The target is a DUF6385 domain-containing protein from Paenibacillus.

Target sequence: MTISPLFSEHQFIGFPVSSSISPLPWQKSGTKTMISYAVMNQGDHPVSVRLEISPNSFDSFIDSEEIVAAKEMKVLVPSRFLKWTRISASTQQSTGLGKIDVYVQAQSIGMS

Starting minibinder sequence: QSIKDIFEKAEKENPIYEGLFESFLKAKRFFEKHGLYSKEVEEMIMRSFGSLNPSLKKAVDRLYAQ

A model of the two together, with the target as the first chain:
Amino acid sequence: MTISPLFSEHQFIGFPVSSSISPLPWQKSGTKTMISYAVMNQGDHPVSVRLEISPNSFDSFIDSEEIVAAKEMKVLVPSRFLKWTRISASTQQSTGLGKIDVYVQAQSIGMS
Amino acid sequence: QSIKDIFEKAEKENPIYEGLFESFLKAKRFFEKHGLYSKEVEEMIMRSFGSLNPSLKKAVDRLYAQ
């Protein structure tokens, strides 16, 4: 039996963002020793991004918020670790939709 | 129900994607509430979720094939 760190990643490319805050799917972060979110704003207007945490995937609490300027990227990492985390976002665009890319990267402990 | 079947299959094959269909419905309802839901927005959401893995991306690509 070997215990070693495992790296995992996935992404949500081109997620539409309206003026109302919309969440991406909950991630089960309770099985991860580390998790980080990189949010790339593909749009021409600032996007407000929240890192949300939850013990049960129903009740949401804001861990942090960031403003991501047009064409920029910011990283969010939970400071308070609960079983579930997610990104939610809204655009400051007055009409139409913004668009973001969200990269989810995590490290865990694996056994082989 | 093509979308439902796609996400339910993905959830059964890999439990890490648990609740993906529910997340799609939440996104759909947010855009509907604001009068913004359309076939274009549906495709944007589906393609974004399809980025999770190659098998799901293939199913989404097939769903919106021209």
């Amino acid at each position: 039996m070997t215990i070693s760190p495992l790296f995992s990643e996935h992404q949500f490319i081109g997620f539409p963002v309206s003026s109302s805050i919309s969440p991406l799917p909950w991630q089960k972060s309770g099985t991860k020793t580390m998790i980080s979110y990189a949010v790339m704003n593909q749009g021409d207007h600032p996007v407000s991004v929240r890192l949300e945490i939850s013990p049960n995937s129903f009740d949401s609490f804001i861990d942090s918020e960031e403003i991501v300027a047009a064409k920029e990227m910011k990283v969010l990492v939970p400071s308070r670790f609960l079983k579930w985390t997610r990104i939610s976002a809204s655009t400051q665009q007055s009409t139409g939709l913004g668009k973001i890319d969200v990269y989810v990267q995590a490290q865990s402990i694996g056994m082989s | 129900q093509s979308i439902k079947d796609i996400f339910e299959k993905a959830e059964k094959e890999n439990p890490i994607y648990e609740g993906l269909f529910e997340s799609f419905l939440k996104a759909k309802r947010f855009f509907e509430k604001h009068g913004l839901y359309s076939k274009e927005v549906e495709e944007m959401i589906m393609r974004s979720f399809g980025s999770l893995n190659p098998s799901l991306k293939k199913a989404v690509d097939r769903l919106y094939a021209q």

Every structure and binding outcome here is a computed prediction, and none comes from an experiment.

We begin by mutating Phe31 to His in the binder's second helix, and the variant ranks worse. Histidine is smaller and more polar than phenylalanine, but neither design can be placed reliably on the target, so no contact explains the result. The starting sequence remains our template, the best design so far, on which the next mutation is made.

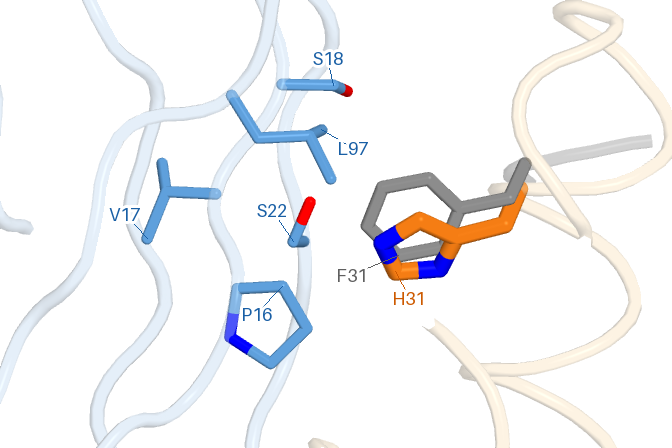
Binder Phe31 to His near target Pro16, Val17, Ser18 and Leu97, with the old side chain in gray, the new one in orange and target residues in blue. Dashes in these pictures mark polar contacts in a single prediction; the text goes by what most predictions agree on, which may be fewer bonds.

In the third helix, Ser51 to Phe is computed to be unfavorable. A small hydroxyl gives way to a bulky ring, and the binder still has no well-defined position from which to read a cause. We keep the serine.

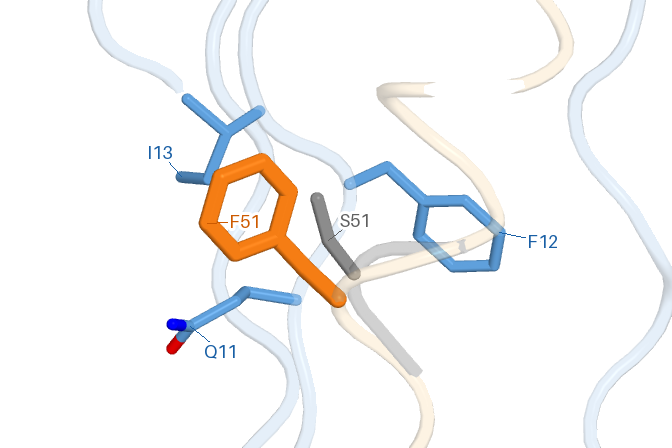
Binder Ser51 to Phe, with target Gln11, Phe12 and Ile13.

Next is Ile16 to Glu, in a binder loop, and this variant ranks better. The binder now takes a defined position, with Glu16 forming a salt bridge to target Lys32. An acid facing a lysine plausibly helps locate the loop in a way that a hydrocarbon side chain cannot. This variant becomes the template.

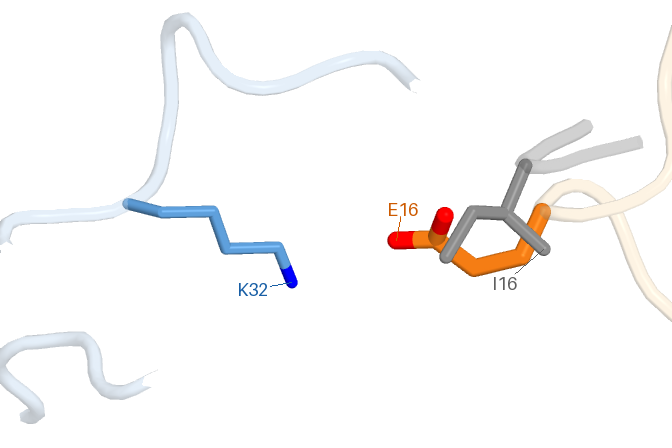
Binder Ile16 to Glu beside target Lys32.

With His34 to Ser, in the second helix, predicted binding is stronger. The histidine rests against target Ser20, whereas the serine only grazes it. A turn away, binder Phe30 shifts from target Ser20 and Ile21 onto Pro23. The smaller side chain may let the helix settle more comfortably along this target loop, and we carry Ser34 forward.

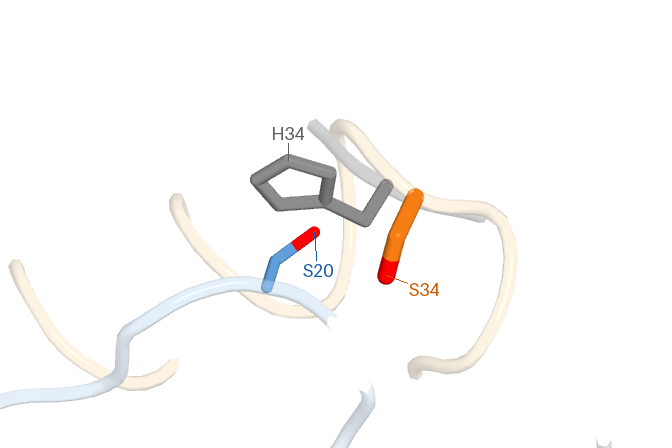
Binder His34 to Ser next to target Ser20.

Met44 to Asp, in the third helix, ranks far worse. The methionine lies against target Pro16 and Lys99. Aspartate still touches the proline and even forms a salt bridge with the lysine, so the contacts alone would suggest a gain. One reading is that the charge pair cannot repay the loss of a long nonpolar side chain and the cost of stripping water from a carboxylate.

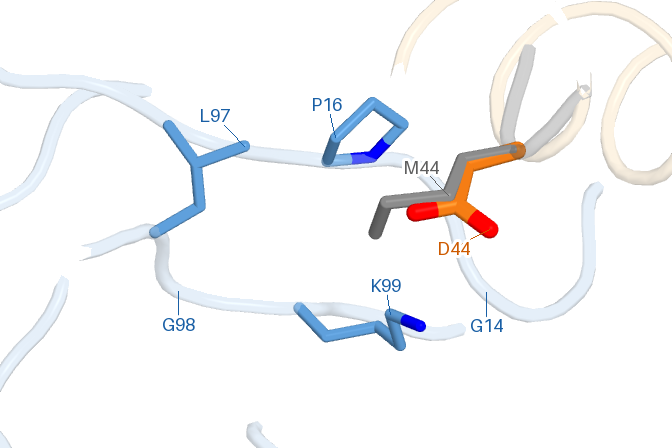
Binder Met44 to Asp, with target Pro16, Leu97 and Lys99.

At the same position, Met44 to Tyr makes predicted binding much weaker. Where methionine fits against target Pro16 and Lys99, tyrosine leaves the binder without a dependable placement. Taken with the aspartate, this suggests a site that prefers a flexible, nonpolar chain to either a charge or a rigid ring. Met44 stays.

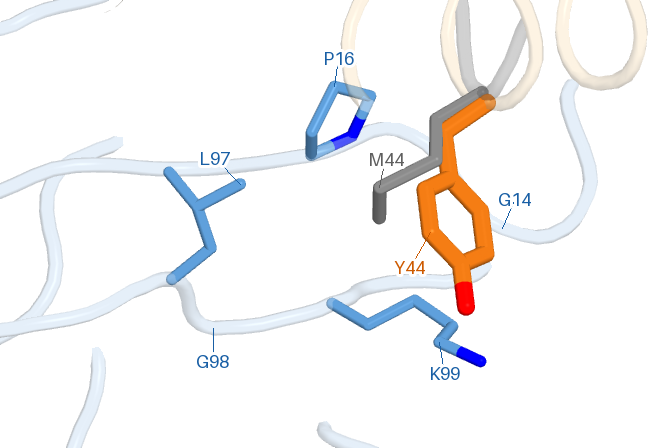
Binder Met44 to Tyr, overlaid on the template's pose near target Pro16, Leu97 and Lys99.

One turn along, Ser48 to Phe is computed to be strongly unfavorable. The serine sits against target Phe15, and after the mutation the complex is no longer well defined. Pairing aromatic rings can look attractive, but the helix probably comes too close here to leave room for another.

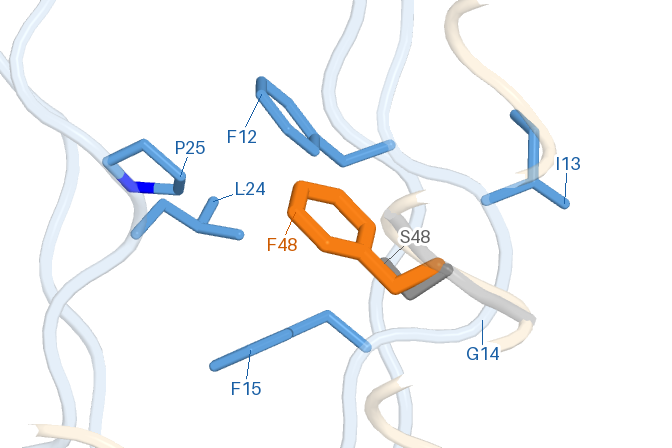
Binder Ser48 to Phe, overlaid on the template's pose among target Phe12, Phe15, Leu24 and Pro25.

Back in the binder loop, Tyr17 to Gln ranks better. The tyrosine makes no consistent contact with the target, while glutamine hydrogen-bonds to target His10. Its flexible amide, able to both donate and accept hydrogen bonds, seems to reach a partner that the stiff ring misses. Gln17 joins Glu16 and Ser34 in the template.

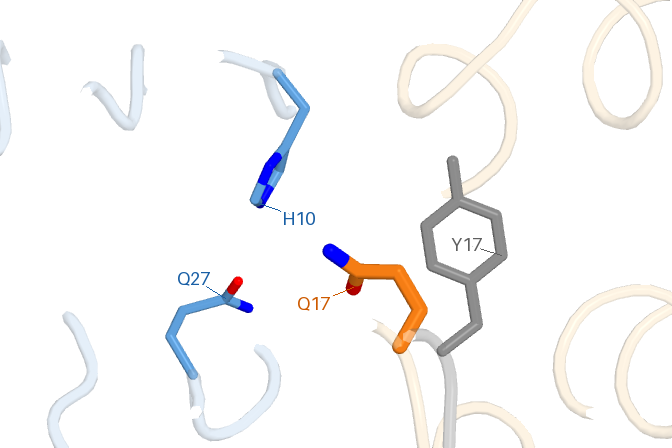
Binder Tyr17 to Gln, with target His10 and Gln27.

Now take Ser48 to Glu, for which predicted binding is far weaker. The serine's contact with target Phe15 again gives way to an uncertain placement of the whole binder. Phenylalanine and glutamate have little in common except being larger than serine, so crowding is the simplest inference, perhaps made worse here by a charge beside an aromatic surface.

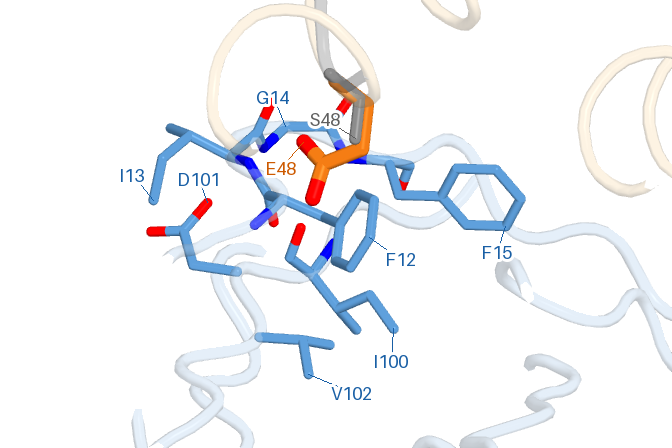
Binder Ser48 to Glu, overlaid on the template's pose near target Phe12, Ile13, Gly14 and Phe15.

The loop mutation Glu18 to Trp ranks far below the template. Glutamate lies along target Lys28 and forms a salt bridge with it, but the tryptophan variant has no reliable binding arrangement. The lost charge, the added bulk or both could be responsible, and we keep Glu18.

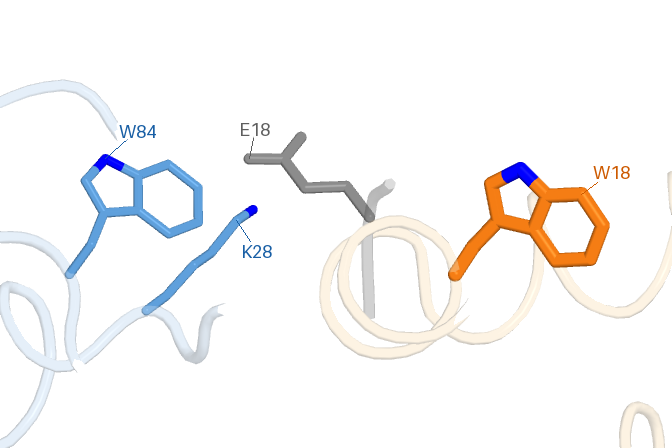
Binder Glu18 to Trp, overlaid on the template's pose beside target Lys28 and Trp84.

Changing Ser51 to Gln is computed to be highly unfavorable. With serine, this position touches target Ile13 and has a hydrogen bond, involving the backbone, to target Gln11. Glutamine touches both residues but loses that bond. Since phenylalanine also ranks worse here, a small residue seems best suited to approach this target strand.

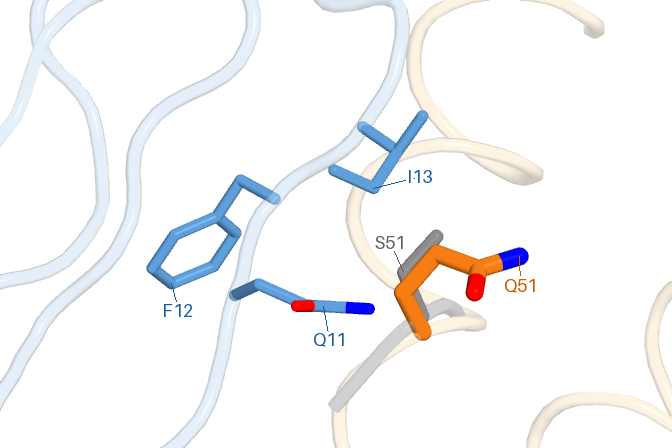
Binder Ser51 to Gln against target Gln11, Phe12 and Ile13.

When we mutate Glu16 to Thr, predicted binding is weaker. The salt bridge to target Lys32 disappears, and the short, neutral threonine only brushes target Lys28. Binder Phe30 picks up a contact with target Ser22, which evidently does not compensate. Glutamate outranks both isoleucine and threonine, supporting the idea that its charge matters.

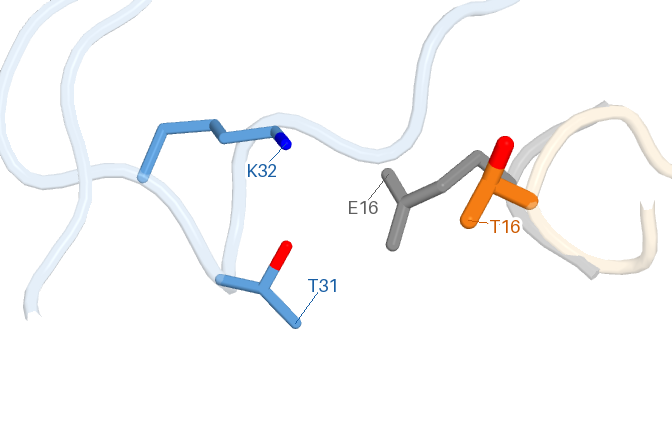
Binder Glu16 to Thr, with target Thr31 and Lys32.

Arg47 to Ile, in the third helix, ranks worse. Both side chains make only glancing contact with target Ile13, so the interface does not explain the difference. The template keeps its arginine.

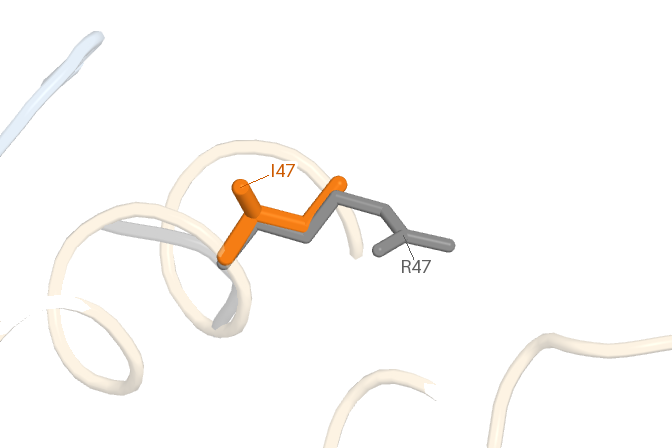
Binder Arg47 to Ile, with no target residue close enough to be drawn.

For Phe49 to Arg, in the same helix, predicted binding is much weaker. The phenylalanine nestles among target Phe12, Phe15 and Pro25, and with arginine the binder's position becomes uncertain. Those aromatic rings and the proline form a nonpolar patch that probably offers a charged group too little in return for losing its water.

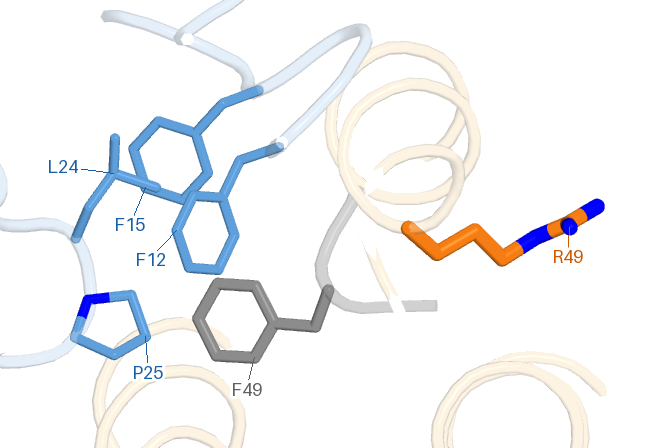
Binder Phe49 to Arg, overlaid on the template's pose among target Phe12, Phe15, Leu24 and Pro25.

A turn farther on, Leu52 to Glu ranks far worse. Leucine rests on target His10 and Phe12. Glutamate stays against His10 and adds hydrogen bonds to it and to the backbone of target Gln11, but it gives up Phe12. As at binder position 44, new polar bonds appear to be a poor trade for nonpolar packing, so Leu52 stays.

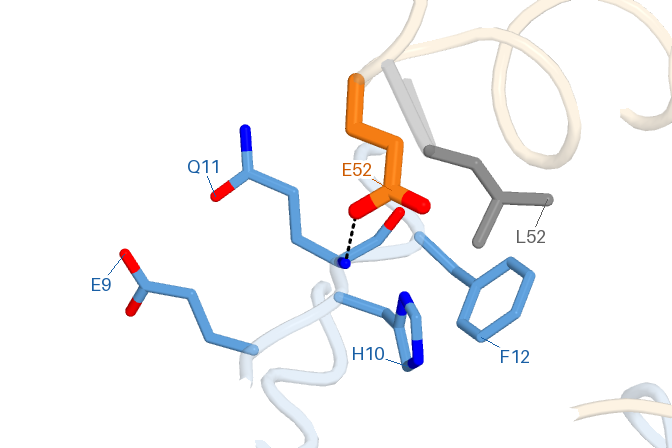
Binder Leu52 to Glu, with target His10, Gln11 and Phe12.

In the second helix, Phe30 to Ala is computed to be strongly favorable. The phenylalanine leans on target Pro23, whereas alanine sits against target Ser20 and makes a backbone hydrogen bond to target Ser18. The effects spread along the interface. Binder Ser23 meets target Leu24, and binder Glu16 and Glu18 form backbone-to-backbone hydrogen bonds with target Lys28 and Trp26, respectively.

A likely explanation is that the large ring holds the binder off the target, and trimming it lets the main chains meet. Notice that binder Glu18 loses both its packing and its salt bridge with target Lys28, so that charge pair is dispensable in this arrangement. Ala30 enters the template.

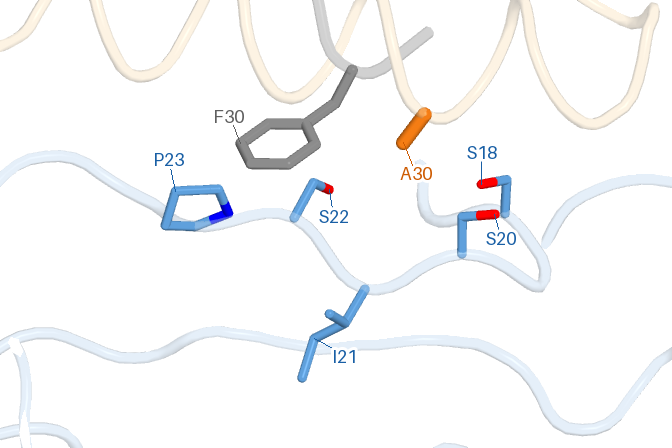
Binder Phe30 to Ala along target Ser18, Ser20, Ile21, Ser22 and Pro23.

Then comes Phe49 to Trp, and the variant ranks far worse. Tryptophan keeps target Phe12 and Pro25 but exchanges Phe15 for Leu24. Elsewhere, binder Ser23, Ala27 and Ser51 lose their packing against target Leu24, Phe15 and Gln11, respectively, although binder Leu36 reaches target Leu97 and binder Ser51 gains a hydrogen bond to the backbone of Gln11. The larger ring seems to shift both helices. Together with the arginine, it suggests that this patch selects for shape as well as nonpolar character, and Phe49 stays.

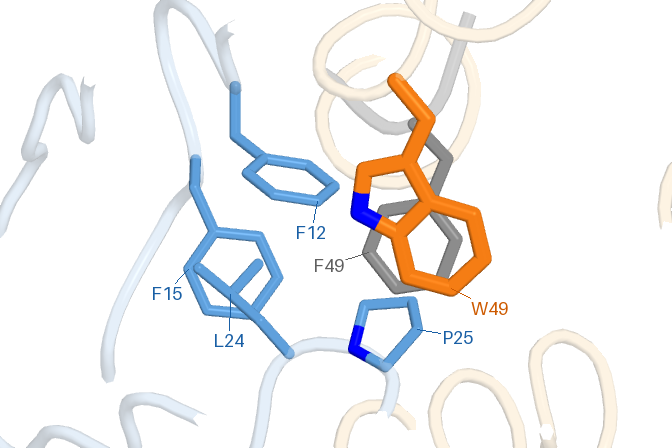
Binder Phe49 to Trp, with target Phe12, Phe15, Leu24 and Pro25.

The best design of the series combines Ile16 to Glu, Tyr17 to Gln, Phe30 to Ala and His34 to Ser. It ranks far better than the start, and its interface is predicted with confidence.

Its sequence is: QSIKDIFEKAEKENPEQEGLFESFLKAKRAFEKSGLYSKEVEEMIMRSFGSLNPSLKKAVDRLYAQ

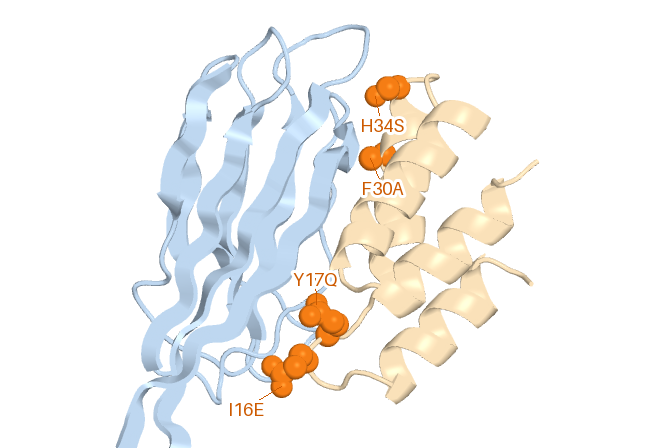
The whole final complex, with the target in pale blue, the binder in pale orange and the side chains that differ from the start as orange spheres.

So what does this target want from a binder? The predictions favor a closely fitted nonpolar face on the binder's third helix, with Met44 on target Pro16 and Leu97, Phe49 among target Phe12, Phe15 and Pro25, and Leu52 on target His10 and Phe12. Binder Phe31 extends this face from the second helix, covering target Pro16 through Ser18 as well as Leu97.

Around that core, they favor small side chains: Ser48 and Ser51 against the target strand from Gln11 to Phe15, and Ala30 and Ser34 against the target loop from Ser18 to Ser20. In the binder's own loop they favor polar residues with partners in reach, namely Glu16 for target Lys32, Gln17 for target His10 and Gln27, and Glu18 for target Ser57, supported by backbone hydrogen bonds.

They argue against bulk at binder positions 18, 30, 48 and 51, against tyrosine at 44 or tryptophan at 49, and against charge at 44, 49 or 52, even where that charge brings a new salt bridge or hydrogen bond.